User: A tyrosine sits among histidines at a largely helical site on my target, a globin domain-containing protein from Planctomycetota. What does a minibinder need there?

Target: MNSTLSAAQADMIKQSFGLLSSQAAEIVDQFYDNLFKAAPGVRSMFPSDMTEQKRHLLSAIKLVVQNADRLHALEAPLNEMGARHVGYGAKPEHYPVVRDTLLATLAEIAGNAWTDEIQAAWTEALNLVAAAMLRGAEGQKRLAA

Starting binder: MELTEEERNEHLEKFKQEFIAQGDPELVAAVERAKELQKGNPELAYEAMTLLLVMAVAREQERRAAQ

In silico complex, binder last:
């Protein structure tokens, strides 16, 4: 079981995000649009101005990209994030919804620059992040027992 | 134009009542957590609200698959 990306995969993540960095606002705009298209009845639950919500998400994406070559170093903060998300109601089946939506969003924006290898690198990175978050949730349960 | 904390809580309470009527206790609990975080930890409220949307998407996908 891998706990880190290969050097080539980490390079692909940094380079592909770097090519899209002038479109960073578009990434988070499209991400939320894709979620709302999938659940259109809940849009009115959110304010019309989602600037801070989107900025917070983009900061999380940037943290993963900035550490793509050393994701194991994010273990503790990802464990903590995972424990918080279980407290919010997160279940394992929610993580693929986020992953697949983000992958589709990046592919839409990158267009012809999006390759199968880039897709695979991002998929692996997002799976590693989810696994670290889920370990945080499970670690908390064992300590409480 | 940015909503006040009070206006945001009114939106969340409205959807809590809708989720109660739909029988979605997990979404009801998620709304409660988001309301609490907005009072004390606004940065964490953004995490909770994003998850709430993700949970709603997952719920809609289940509903469509059941048809």
């Amino acid at each position: 079981m891998n706990s880190t990306l290969s050097a080539a995969q980490a390079d692909m993540i940094k380079q592909s995000f770097g090519l899209l960095s002038s479109q960073a606002a578009e990434i988070v705009d499209q991400f939320y649009d894709n979620l709302f298209k999938a659940a259109p009845g809940v849009r009115s639950m959110f304010p019309s101005d989602m600037t801070e919500q989107k900025r917070h998400l983009l900061s999380a994406i940037k943290l993963v990209v900035q550490n793509a070559d050393r994701l194991h170093a994010l273990e503790a903060p990802l464990n903590e994030m995972g424990a918080r998300h279980v407290g919010y109601g997160a279940k394992p089946e929610h993580y693929p919804v986020v992953r697949d939506t983000l992958l589709a969003t990046l592919a839409e924006i990158a267009g012809n620059a999006w390759t199968d290898e880039i897709q695979a690198a991002w998929t692996e990175a997002l799976n590693l992040v989810a696994a670290a978050m889920l370990r945080g949730a499970e670690g908390q349960k064992r300590l409480a027992a | 134009m940015e909503l006040t904390e009070e206006e945001r809580n009114e939106h969340l309470e409205k959807f809590k009542q809708e989720f109660i009527a739909q029988g979605d206790p997990e979404l009801v609990a998620a709304v409660e957590r988001a309301k609490e975080l907005q009072k004390g930890n606004p940065e964490l409220a953004y995490e909770a609200m994003t998850l709430l949307l993700v949970m709603a998407v997952a719920r809609e996908q289940e509903r469509r698959a059941a048809q």

Reply: The binder lays its third helix across the site, beside that tyrosine, target Y88. All structures and outcomes here are computed predictions, plausible but never measured.

User: In the first round, how does M49D/L51Y fare? Binder M49 touches target F46, and L51 touches target H85, Y88 and A90.

Reply: It is predicted to fare worse than the start. D49 hydrogen-bonds to target Q53 and Y51 to target H94, but binder Y46 and T50 lose their bonds to Q53. The new bonds may not repay those displaced.

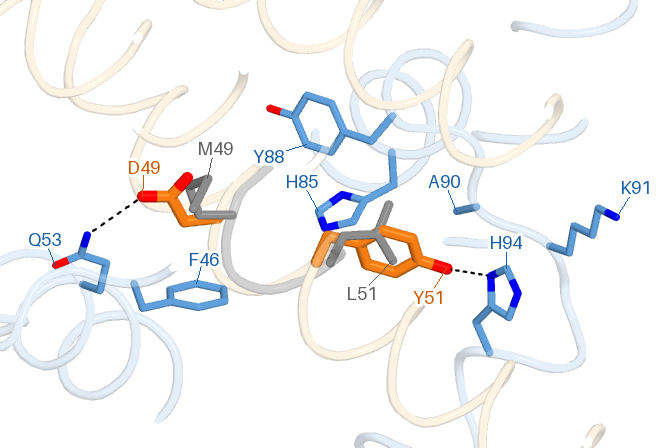
M49D/L51Y near target F46, Q53 and H94, with old side chains gray, new ones orange and target residues blue. These views use one predicted model apiece and draw its polar contacts as dashes; the discussion ignores those that don't recur across predictions.

User: Does Y46L/E47Q hurt or help? Y46 lies against target E52, Q53 and H56, while E47 salt-bridges target R84 and hydrogen-bonds to Y88.

Reply: It hurts predicted binding. L46 lacks the contact with target H56, and Q47 only grazes the site. Losing the charge pair is a plausible cause, though either mutation could contribute.

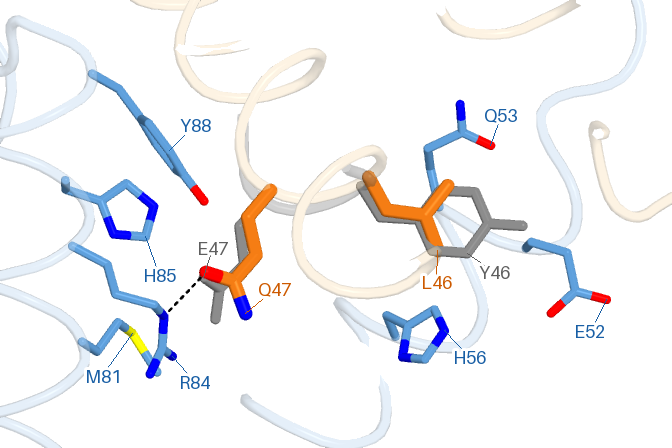
Y46L/E47Q near target Q53, H56, R84 and Y88.

User: Should I expect A48L/L53W to change binding? A48 rests on target Y88, and L53 sits among target Y32, L35, F36 and F46.

Reply: Expect a large change for the worse. No reliable placement emerges, so contacts cannot explain it. One or both larger side chains may crowd the interface.

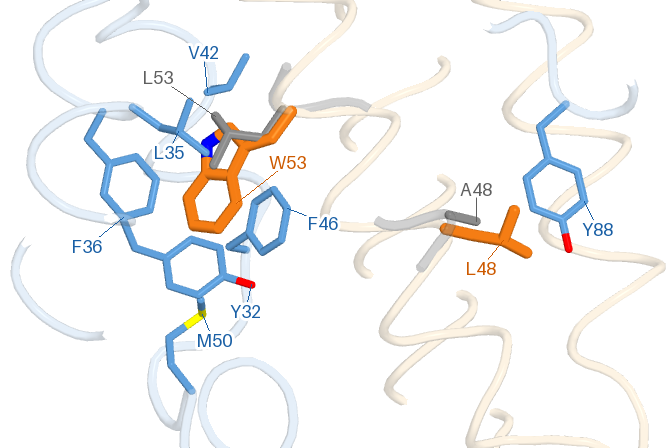
A48L/L53W with target Y32, L35, F36, F46 and Y88.

User: How does R33Q/E47F compare? R33 hydrogen-bonds to the backbone of target G87 and Y88, and E47 pairs with target R84.

Reply: Far worse, by prediction. Q33 hardly reaches its partners, and F47 meets target H56, M81 and H85. Nonpolar packing seems a poor replacement for these polar links.

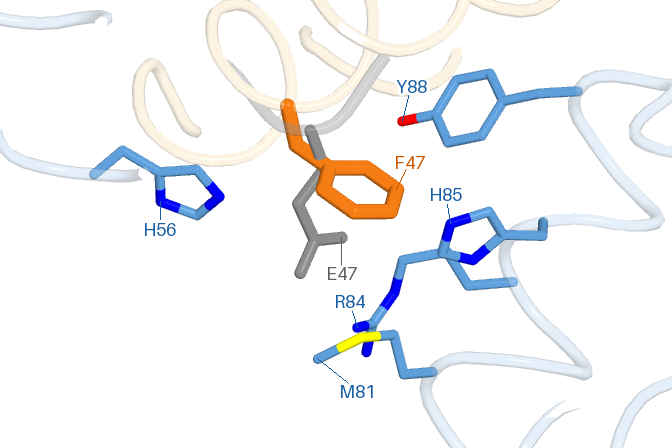
E47F near target H56, M81, R84 and H85.

User: Does E18Y/V28A help or hurt? Neither original residue has a steady partner on the target.

Reply: It helps predicted binding, replacing the start as the best design so far. Y18, on the first helix, settles against target G41, V42 and M45, while A28 stays clear. Covering that nonpolar patch probably helps, though neither mutation is tested alone.

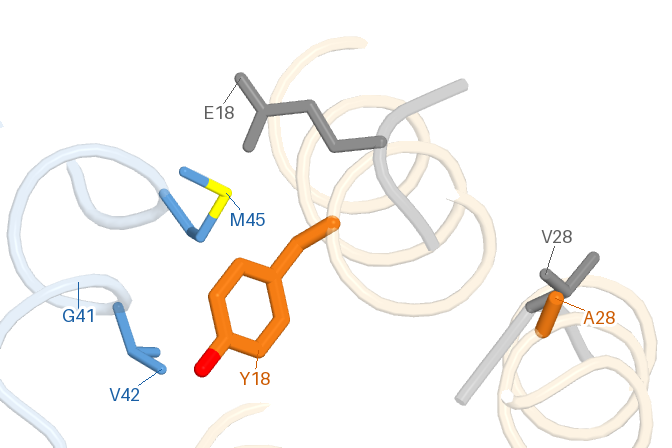
E18Y/V28A with target G41, V42 and M45.

User: Would A34S/E47K leave that design's binding intact? A34 skims target Y88, and E47 still pairs with target R84.

Reply: No, modelled binding becomes much worse. S34 leans on target Y88, but K47 holds no lasting contact. A lysine is probably repelled by the target's positive R84.

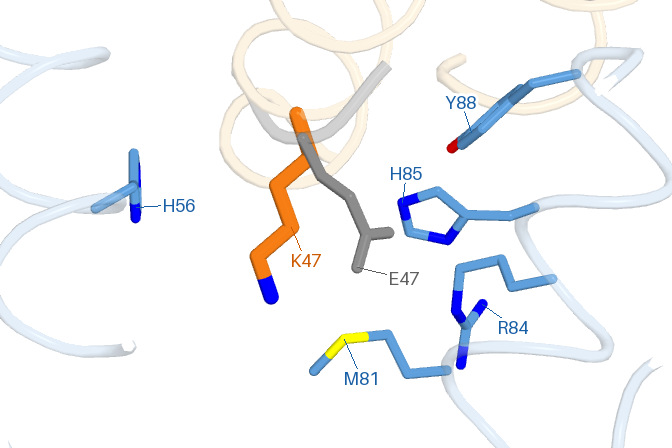
E47K near target R84, H85 and Y88.

User: How does A58V fare? The alanine only brushes target H94 and V97.

Reply: About equally in the prediction, so it is not kept. V58 presses on target H94, while binder V57 loses target V97, perhaps cancelling the gain.

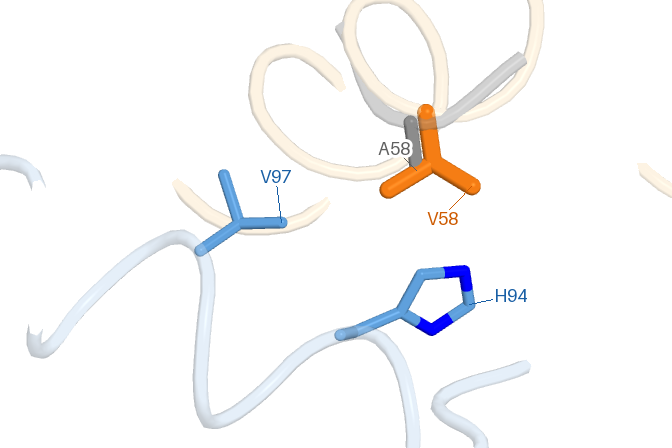
A58V beside target H94 and V97.

User: Say whether V31A hurts or helps. V31, on the second helix, has no regular target contact.

Reply: It is predicted to help, and is carried forward. A31 also stays off the target, while binder R33 gains a backbone hydrogen bond to target Y88 and loses packing on G87. The helix may settle differently.

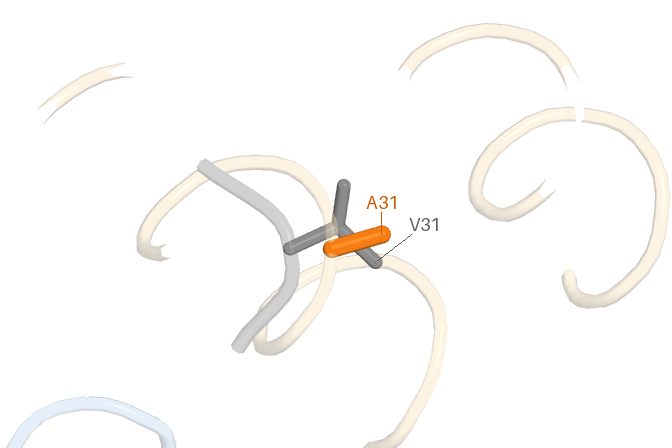
V31A, with no target residue close enough to draw.

User: Should E26D change binding? E26 forms a salt bridge with target K91.

Reply: Expect it to stay intact, so E26 remains. The shorter aspartate loses the bridge, suggesting that this pair contributes little.

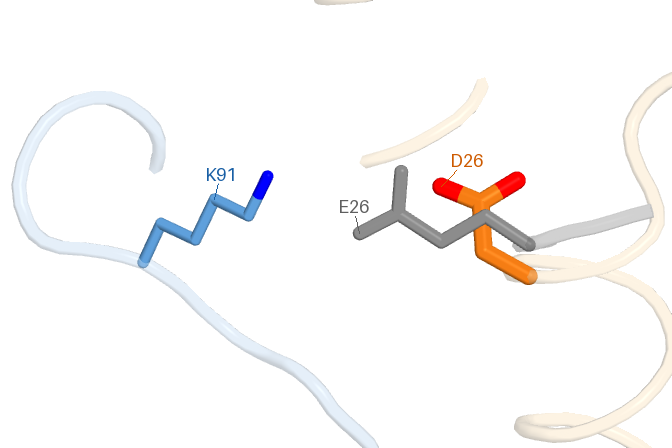
E26D beside target K91.

User: How does L12F/A58V compare with the best design so far? L12 has no steady target partner, and A58 grazes target H94 and V97.

Reply: It is predicted to fare better, and both mutations are kept. V58 now packs against both target residues, while F12 makes no stable contact. Since A58V alone was neutral earlier, the gain may involve F12 or the intervening V31A.

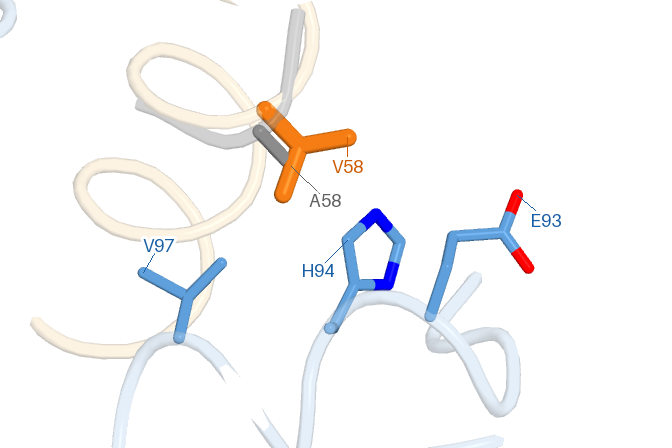
A58V near target E93, H94 and V97.

User: Does Y46K/M49F hurt or help? Y46 lies along target E52, Q53 and H56, and M49 touches target F46.

Reply: Neither, by prediction, so it is set aside. K46 preserves the tyrosine's contacts, and F49 adds target P47 and Q53. Lysine's long chain may stand in for the ring.

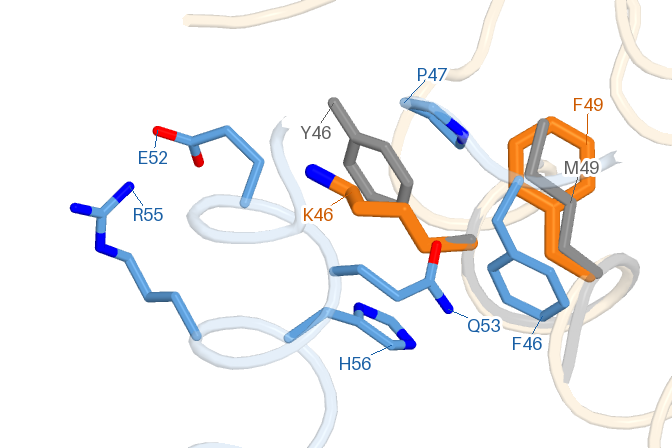
Y46K/M49F near target F46, P47, E52, Q53 and H56.

User: Would F15R/E43A alter binding? F15 covers target V42, M45 and F46, and E43 hydrogen-bonds to target H56.

Reply: Yes, computed binding falls sharply. R15 bonds to the backbone of target M45 but leaves V42, and A43 scarcely reaches target H56. Charge on a greasy patch, the lost hydrogen bond, or both could be responsible.

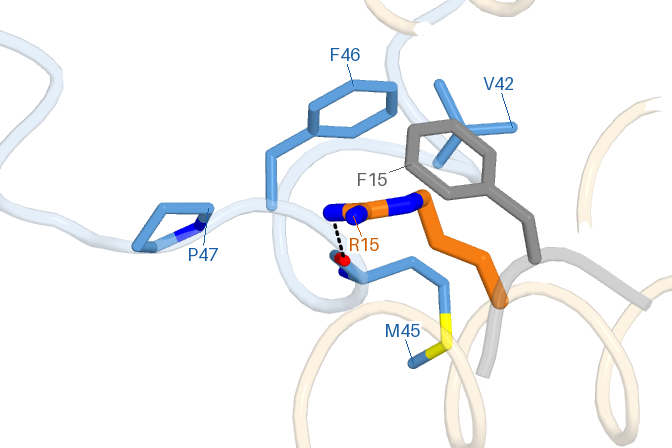
F15R near target V42, M45 and F46.

User: How does L37A/V58F fare? L37 touches target G87 and Y88, and V58 touches target H94 and V97.

Reply: The prediction is about level, and neither mutation is adopted. A37 retains only target Y88, while F58 adds target E93. Both positions may tolerate different sizes, or the effects may offset.

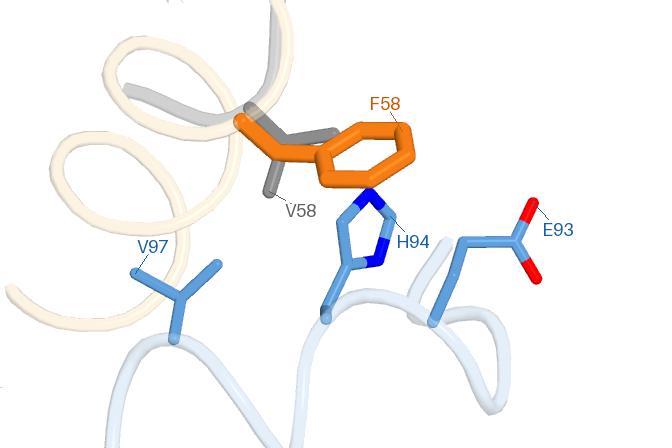
V58F beside target E93, H94 and V97.

User: Does L37E, replacing that same leucine beside target G87 and Y88, help or hurt?

Reply: Neither is predicted, so leucine stays. E37 still touches target Y88, and binder E47 moves its hydrogen bond from target Y88 to H85. This corner appears adaptable.

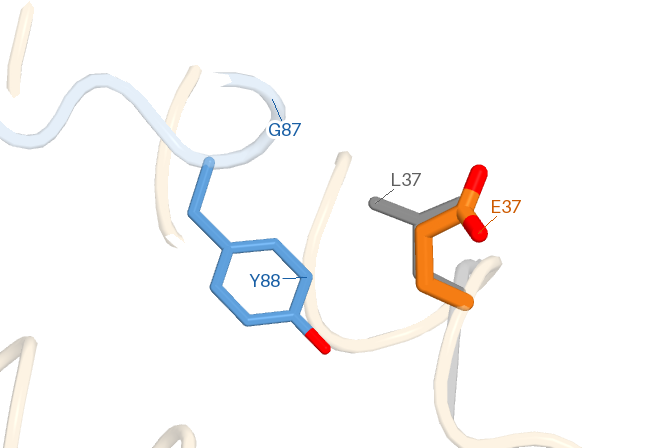
L37E beside target G87 and Y88.

User: Should K14R leave binding intact? K14 only skirts target S44 and M45.

Reply: It is expected to, and is not retained. Arginine makes the same glancing contact, probably too little to matter.

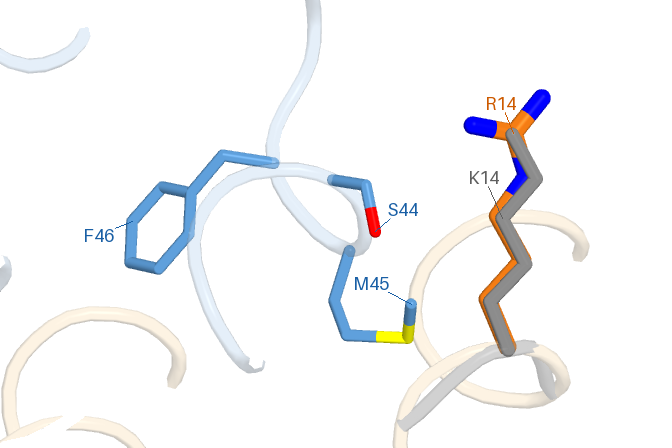
K14R near target S44, M45 and F46.

User: How does Y46Q/L53W fare in this round? Y46 meets target E52, Q53 and H56, and L53 nestles among target Y32, L35, F36, V42 and F46.

Reply: Far worse, by prediction. Both new residues keep those partners, with Q46 adding a hydrogen bond to target Q53 and W53 reaching target M50. Elsewhere, binder F15 loses target V42, and binder R33 its bond to target Y88. Tryptophan may be too bulky for the pocket, as the A48L/L53W round also suggests, though it never appears alone.

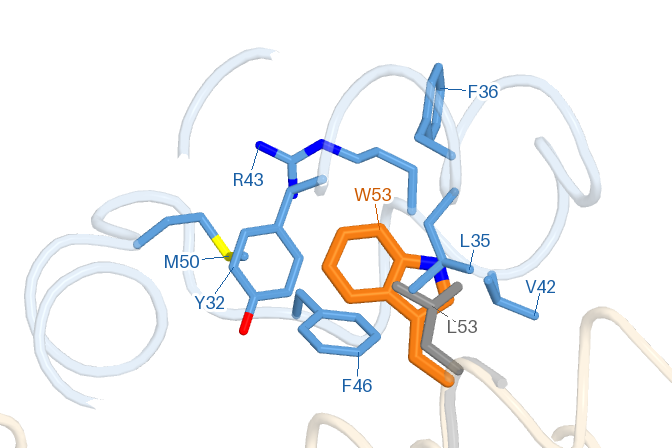
L53W among target Y32, L35, F36, V42, F46 and M50.

User: Which design is best overall?

Reply: The one carrying L12F/E18Y/V28A/V31A/A58V: MELTEEERNEHFEKFKQYFIAQGDPELAAAAERAKELQKGNPELAYEAMTLLLVMAVVREQERRAAQ

It is predicted to bind far better than the start, with a confidently modelled interface.

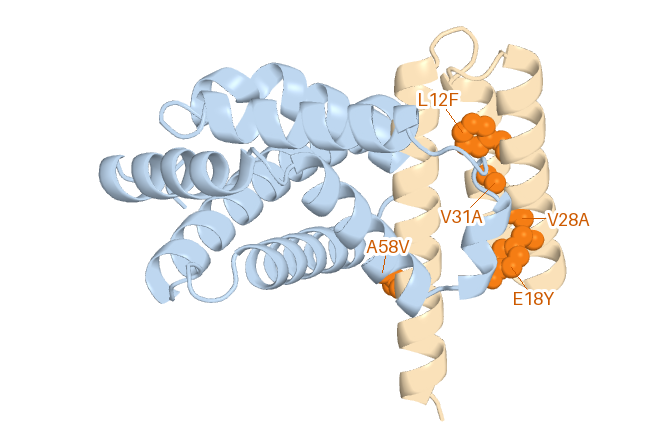
The final complex, with the target pale blue, the binder pale orange and side chains that differ from the start as orange spheres.

User: So what does this target want from a binder?

Reply: The predictions favor a nonpolar face on the third helix: leucine at binder 53 in the pocket around target L35 and F36, L51 against target H85 and Y88, and valines at 54 and 58 against target H94 and V97. Polar links accompany it, with binder T50 bonding to target Y32 and Q53, binder R33 to the target backbone, and binder E47 pairing with target R84.

On the first helix, they favor aromatics at 15 and 18 over target V42 and M45. Residues off the interface count too, as alanine at binder 31 shows, whereas binder 14, 26 and 37 tolerate the substitutions tried.

They disfavor replacing glutamate at binder 47, or placing tryptophan at 53, arginine at 15 or aspartate at 49, although each warning rests on paired mutations. Added contacts look most useful when the existing anchors stay in place.